# Fitting a nanobody to a DUF3253 domain

A tryptophan sits in a loop of the target, a DUF3253 domain-containing protein, within a site that also spans strands and helices. The binder facing it is a nanobody. All structures and binding outcomes here are computed predictions, with no measurements behind them.

Target sequence: MTTILHSPTLDSILMVEEALQHMNYPKKTELWKALPKKMMYQTFCLIIDYLEQSGKLLMDKDGRIVWTWNPTMIKKIQKPGVKLR

Starting nanobody: QVQLVESGGGLVQAGGSLRLSCAASGLTGTILNMGWFRQAPGKEREFVAAINSLGNTRYADSVKGRFTISRDNSKNTQYLQMNSLKPEDTAVYYCAAGVLLAGSGSRYVQYWGQGTQVTVSS

Computed backbone of the complex, before any changes:
């Protein structure tokens, strides 16, 4: 039994992000089933792993997910001499 | 190696306040997310609050406006200020942290504390 695992597309990643932002503390499987387009579960798990390692979500021990990403926009403030790191 | 230690739990009257702390020690990486979950006896664990490395915060609807999460990155510590406490807030509160470990081959690991009891009497 062989499953070909396809790399996630940007659109598929954005789809997962969008769905998660509109759900309240879903289980991983609930989120997967609620996606507007079908996705192989292994691909979905890769996307979740990516989002976790990117600091965009936090997972509890039971596999439920909290979306934490909402970067503050500071693009209009320029400070001469600001040390970049 | 990383340990999360909660403190600040206890018994309080309804309407009262408590401040929980969660300090991370033994850290060899970057804390990306920190948060609190709670579990009352016989119930499923539920999300309470989270804060990421940029300071973005997220709260469960049941605690919005009453609880405030913050973090002090210099001490690798997060705090949960709990105001206007209700008997329904009674639970064991667990802190969690998602850490990107330093070293070759970046690894993400999520750590959990042992929990601290919060009891709100009516």
């Amino acid at each position: 039994m062989t499953t070909i695992l396809h790399s996630p597309t940007l659109d598929s990643i954005l789809m997962v992000e969008e769905a998660l932002q509109h759900m309240n503390y879903p289980k991983k499987t609930e989120l997967w089933k609620a996606l507007p387009k079908k996705m192989m579960y292994q691909t979905f798990c890769l996307i979740i792993d990516y989002l976790e390692q990117s600091g965009k979500l936090l997972m509890d021990k039971d596999g439920r997910i909290v979306w934490t990403w909402n970067p503050t926009m500071i693009k209009k403030i320029q400070k001469p001499g600001v040390k970049l790191r | 190696q990383v340990q999360l230690v909660e403190s600040g739990g206890g018994l309080v009257q309804a309407g009262g306040s408590l401040r929980l702390s969660c300090a991370a020690s033994g850290l060899t990486g970057t804390i990306l997310n920190m948060g609190w979950f709670r579990q009352a006896p016989g119930k499923e664990r539920e999300f309470v609050a989270a804060i990421n490395s940029l300071g973005n915060t997220r709260y469960a609807d049941s605690v919005k406006g009453r609880f405030t999460i913050s973090r002090d990155n210099s001490k690798n510590t997060q705090y949960l200020q709990m105001n206007s406490l209700k008997p329904e807030d009674t639970a064991v509160y667990y802190c969690a942290a998602g850490v990107l470990l330093a070293g070759s081959g970046s690894r993400y690991v999520q750590y959990w504390g042992q929990g601290t009891q919060v009891t709100v009497s009516s």

Numbering runs sequentially along each chain, without an antibody scheme. The tryptophan is target W69. At the start, the binder's CDR2 lies along target W67 to N70, while CDR1 and CDR3 reach the helix bearing target E52 and Q53. Each trial alters the best design so far.

## N56H and Y108D

What happens with histidine in CDR2 and aspartate in CDR3? The variant scores far below the starting design.

Binder N56 had touched target N70 and hydrogen-bonded to its backbone, while binder Y108 lay against target E52 and Q53. No reliable pose emerges for the variant. Aspartate might repel E52, but either substitution could be responsible.

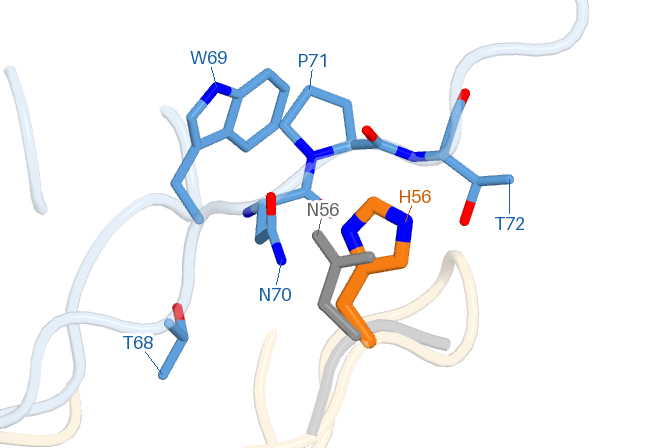
N56H, laid onto the earlier pose near target W69, N70 and P71, with the old side chain gray, the new one orange and target residues blue. Here and below, any dashes link polar atoms that lie close in one sampled model; the discussion ignores those that don't recur across predictions.

## L32T

How does threonine fare in place of this CDR1 leucine? It scores below the starting design.

Binder L32 rested against target Q53 and G55, whereas T32 keeps no consistent contact. The shorter, more polar side chain probably cannot cover the end of that helix.

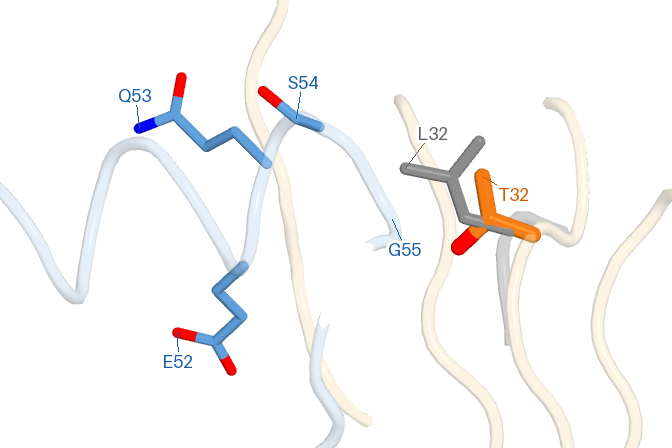
L32T near target Q53, S54 and G55.

## R58L

And if a CDR2 arginine becomes leucine? This design falls below the starting one.

Binder R58 hydrogen-bonded to the backbone of target W67. Leucine has no side-chain donor and only grazes target V66 and W67, so the lost bond is a plausible cost.

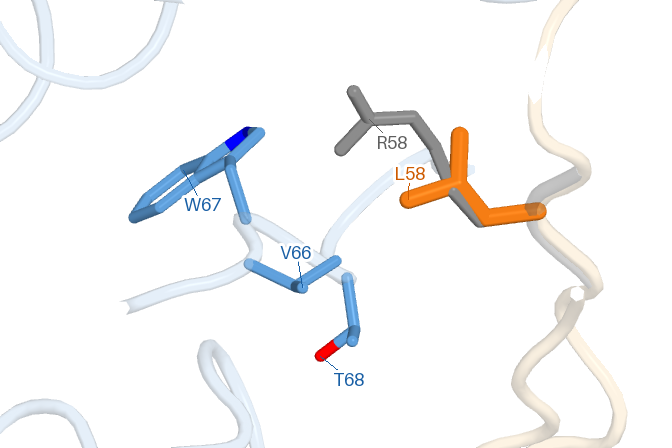
R58L near target V66 and W67, with the old binder laid onto the new pose.

## N52S and R58M

What comes of serine and methionine together in CDR2? The pair scores below the starting design.

Binder N52 and R58 had hydrogen-bonded to the backbone of target T68 and W67, respectively. Serine is shorter than asparagine and methionine lacks arginine's donors, but the variant's placement is too uncertain to show which matters.

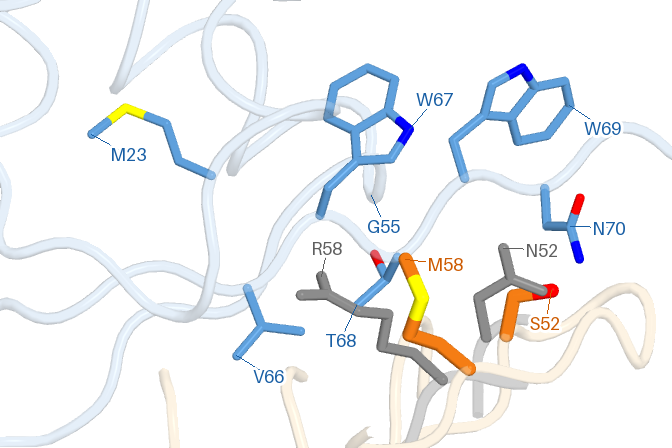
R58M and N52S near target V66, W67, T68 and W69.

## S53W and R58K

Suppose CDR2 takes a tryptophan and a lysine? The result scores above the starting design, and both substitutions are carried forward.

Binder S53 had no lasting contact, but W53 lies against target G55 and W69. Binder K58 preserves the hydrogen bond to the target's W67 backbone. A broad ring suits the open surface beside a glycine and may explain the gain, though neither substitution is tested alone.

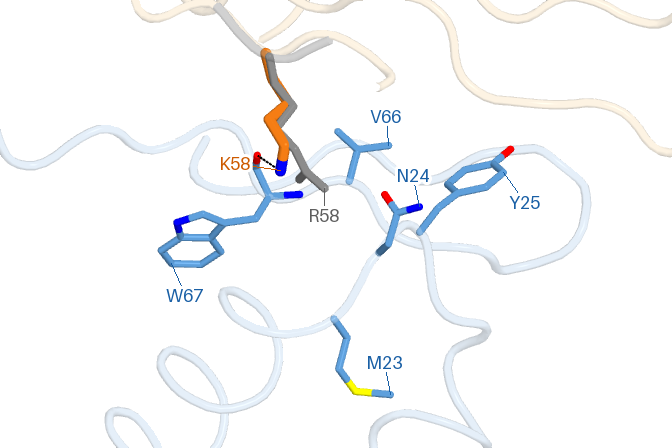
R58K near target Y25, V66 and W67.

## W53S and K58N

What if serine returns and the lysine becomes asparagine? The variant lands far below the best design so far.

Binder position 53 loses target G55 and W69, while N58 still hydrogen-bonds to the target's W67 backbone. Elsewhere, binder N33 gains contact with target G55, and binder Q110 loses target L58. The backbone bond alone is evidently insufficient; the missing ring, the shorter uncharged side chain at 58, or both may account for the drop.

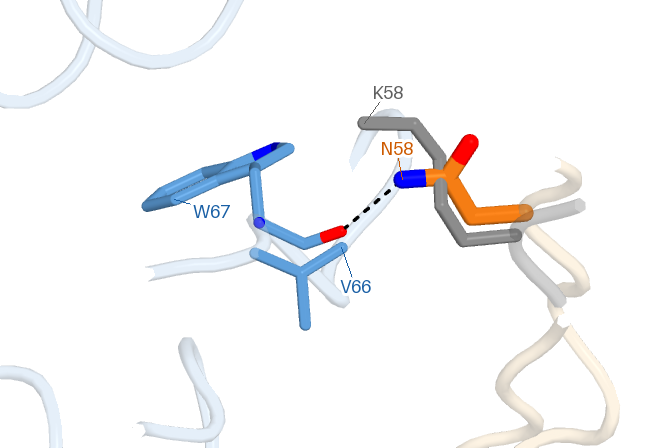
K58N near target V66 and W67.

## L32T alongside W53 and K58

How does threonine at 32 fare with the altered CDR2? It scores below the best design so far.

Here binder L32 rested on target G55, and T32 merely brushes target E52, Q53 and G55. Other contacts go too: binder F37 with target V66, binder W53 with target G55, and binder Q110 with target L58. Leucine may help seat the wider interface.

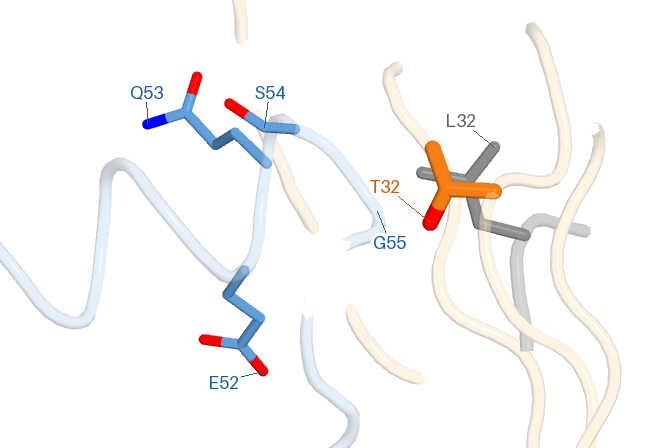
L32T near target E52, Q53 and G55.

## L54Y and Y108K

What follows from tyrosine in CDR2 and lysine in CDR3? Together they score far below the best design so far.

Binder L54 had met target W69, and binder Y108 had covered target E52 and Q53. The variant has no dependable pose. Lysine could in principle pair with E52, but it gives up a flat ring, and tyrosine might crowd W69. The two effects cannot be separated.

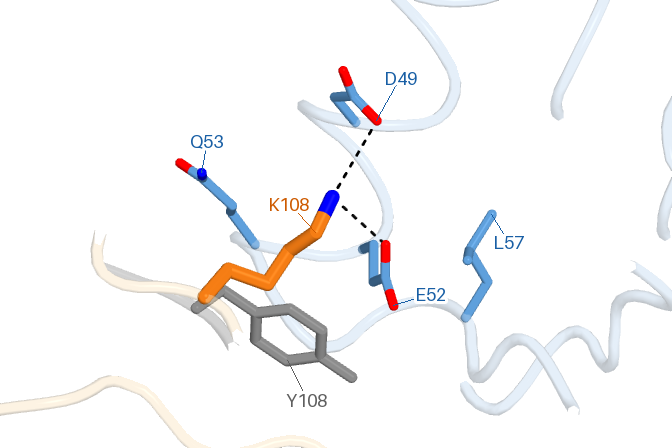
Y108K near target D49, E52 and Q53.

## L54P and Y108F

What about proline and phenylalanine at those same positions? This pair scores about level with the best design so far and is not carried forward.

Binder P54 keeps target W69 and adds I74, while binder F108 retains target E52 and Q53. Binder L32 gains target Q53, but binder W53 loses target G55 and binder Q110 loses target L58. A compact nonpolar group at 54 and a ring without a hydroxyl at 108 appear adequate.

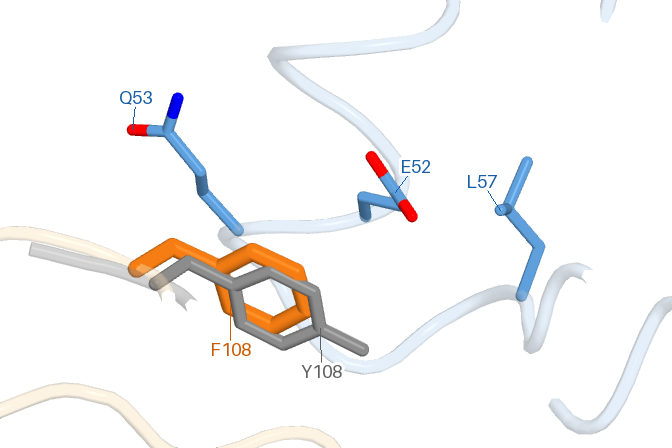
Y108F near target E52, Q53 and L57.

## L54G

What if position 54 has no side chain at all? Glycine scores far below the best design so far.

The leucine that met target W69 is gone, and the complex can no longer be modelled with confidence. Glycine removes nonpolar surface and makes a loop more flexible, and either could be costly.

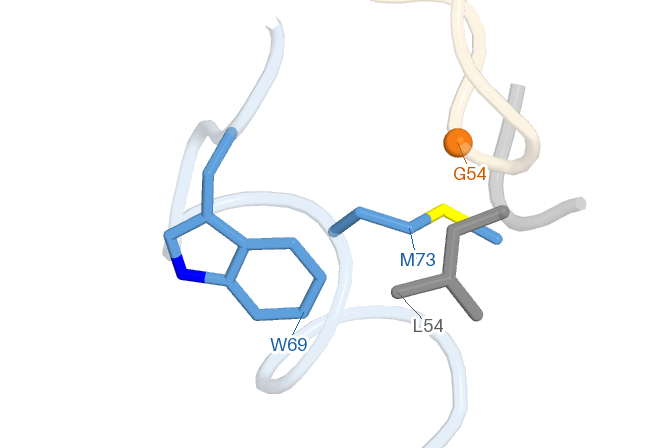
L54G near target W69 and M73.

## A50Y and N56Y

How does CDR2 respond to a pair of tyrosines? The design drops far below the best design so far.

Binder A50 had only skimmed target L58 and T68, while binder N56 touched target N70 and bonded to its backbone. The new pose is unresolved. A ring may not fit where alanine sat, or the asparagine's bond may be missed.

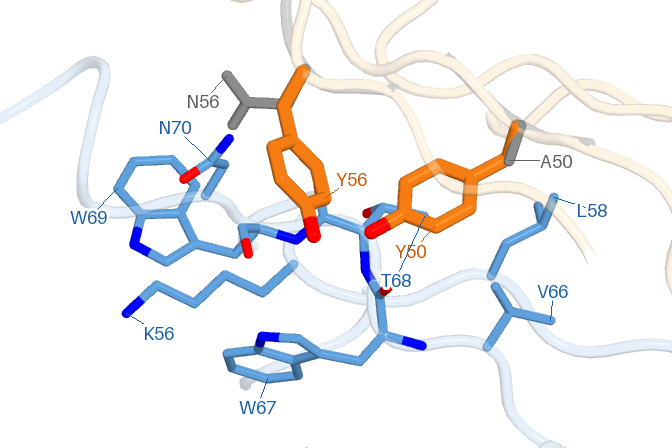
N56Y and A50Y, laid onto the earlier pose near target L58, T68 and N70.

## N52D

What does exchanging an amide for an acid do in CDR2? Aspartate scores far below the best design so far.

Binder N52 hydrogen-bonded to the target's T68 backbone, and D52 yields no trustworthy pose. Aspartate has nearly the same shape but is charged and cannot donate a side-chain hydrogen bond, which suggests that this spot needs a neutral donor.

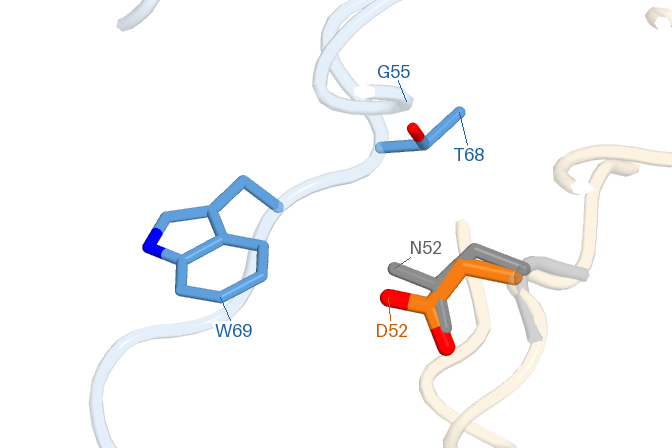
N52D, laid onto the earlier pose near target G55, T68 and W69.

## A50I and Q110L

What happens when CDR2 and CDR3 each become more hydrophobic? The variant scores far below the best design so far.

Binder A50 lay just within reach of target L58 and T68. Binder Q110 touched target L58 and hydrogen-bonded to the M59 backbone. With no firm pose for the variant, crowding by isoleucine and loss of the polar glutamine both remain possible causes.

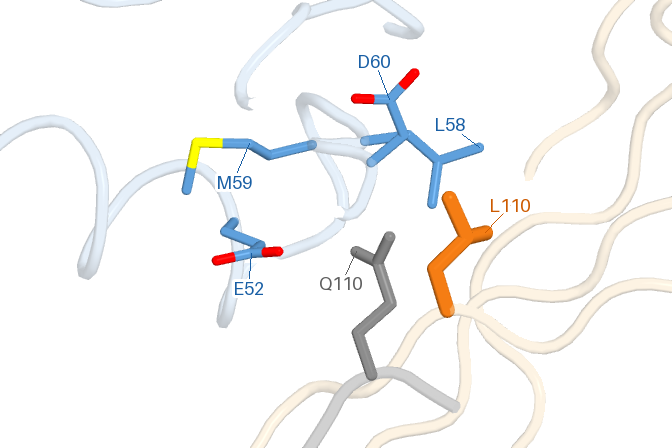
Q110L near target L58, M59 and D60.

## M34Y and L54V

How do tyrosine in CDR1 and valine in CDR2 fare? They score above the best design so far, and both are kept.

Binder Y34, like the methionine before it, makes only glancing contact with target L58. Binder V54 touches target W69 more lightly than leucine did. These contacts do not explain the gain, and neither substitution can claim it alone.

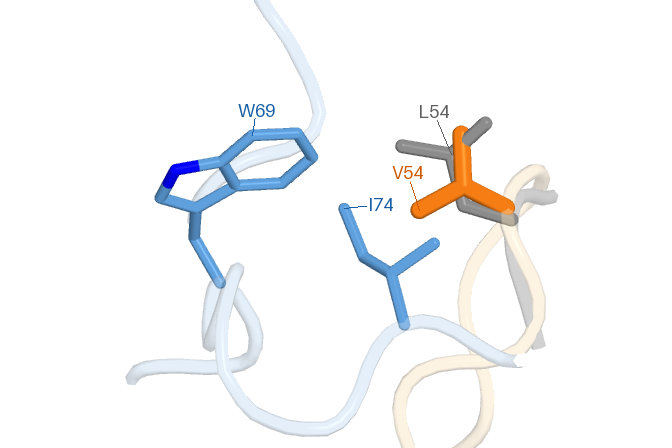
L54V near target W69 and I74.

## Q110K

What if the CDR3 glutamine becomes lysine? This scores above the best design so far and is carried forward.

Binder Q110 had leaned on target L58. K110 instead lies against target E52 and forms a salt bridge with it, while keeping the hydrogen bond to the target's M59 backbone. Binder Y108 also gains a hydrogen bond to target E52. Matching that acid with a long, positive side chain probably explains the improvement.

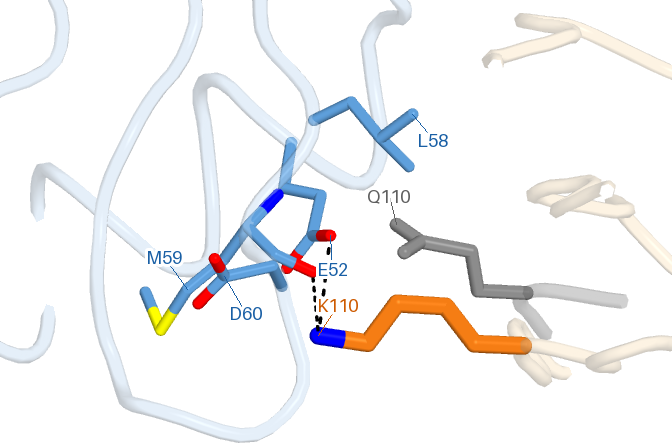
Q110K near target E52, L58 and M59.

## Y108S

What if serine replaces the CDR3 tyrosine? It comes in far below the best design so far.

Binder Y108 covered target E52 and Q53 and hydrogen-bonded to E52, whereas the serine variant finds no convincing pose. Serine keeps a hydroxyl but lacks the ring's reach and surface. Given the earlier result with phenylalanine, the ring seems the more important part.

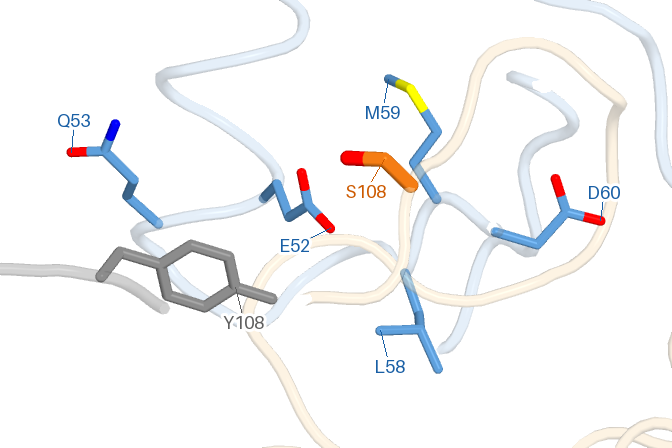
Y108S, laid onto the earlier pose near target E52 and Q53.

## What this target wants

The best design overall carries M34Y, S53W, L54V, R58K and Q110K. It scores far above the start, and its interface is predicted with confidence.

Final nanobody: QVQLVESGGGLVQAGGSLRLSCAASGLTGTILNYGWFRQAPGKEREFVAAINWVGNTKYADSVKGRFTISRDNSKNTQYLQMNSLKPEDTAVYYCAAGVLLAGSGSRYVKYWGQGTQVTVSS

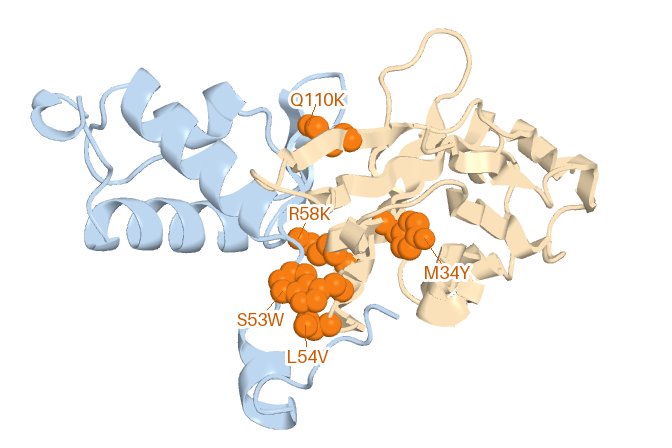
The final complex, with the target pale blue, the binder pale orange and side chains that differ from the start as orange spheres.

Around target G55 and W69, the predictions favor leucine at binder 32, tryptophan at 53 and a modest nonpolar side chain at 54, where valine sits against W69 in the final model. Along the target backbone from W67 to N70, they favor hydrogen-bonding partners: asparagine at binder 52 and 56, and a long, basic donor at 58. At target E52, they favor an aromatic ring at binder 108 and lysine at 110. Several of these preferences rest on paired substitutions.

Other modelled contacts persist but were never varied. Binder N33 hydrogen-bonds to target G55, L57 and T68. In the framework, binder F37 and F47 cover target Y25 and V66, binder W112 meets target D60 and K61, and binder E44 and R45 form salt bridges with target R64 and D62, respectively.

The predictions argue against threonine at binder 32, aspartate at 52, glycine at 54, leucine at 58 and serine at 108. Larger side chains at binder 50 and rings at 56 also look risky, though they appeared only alongside other changes.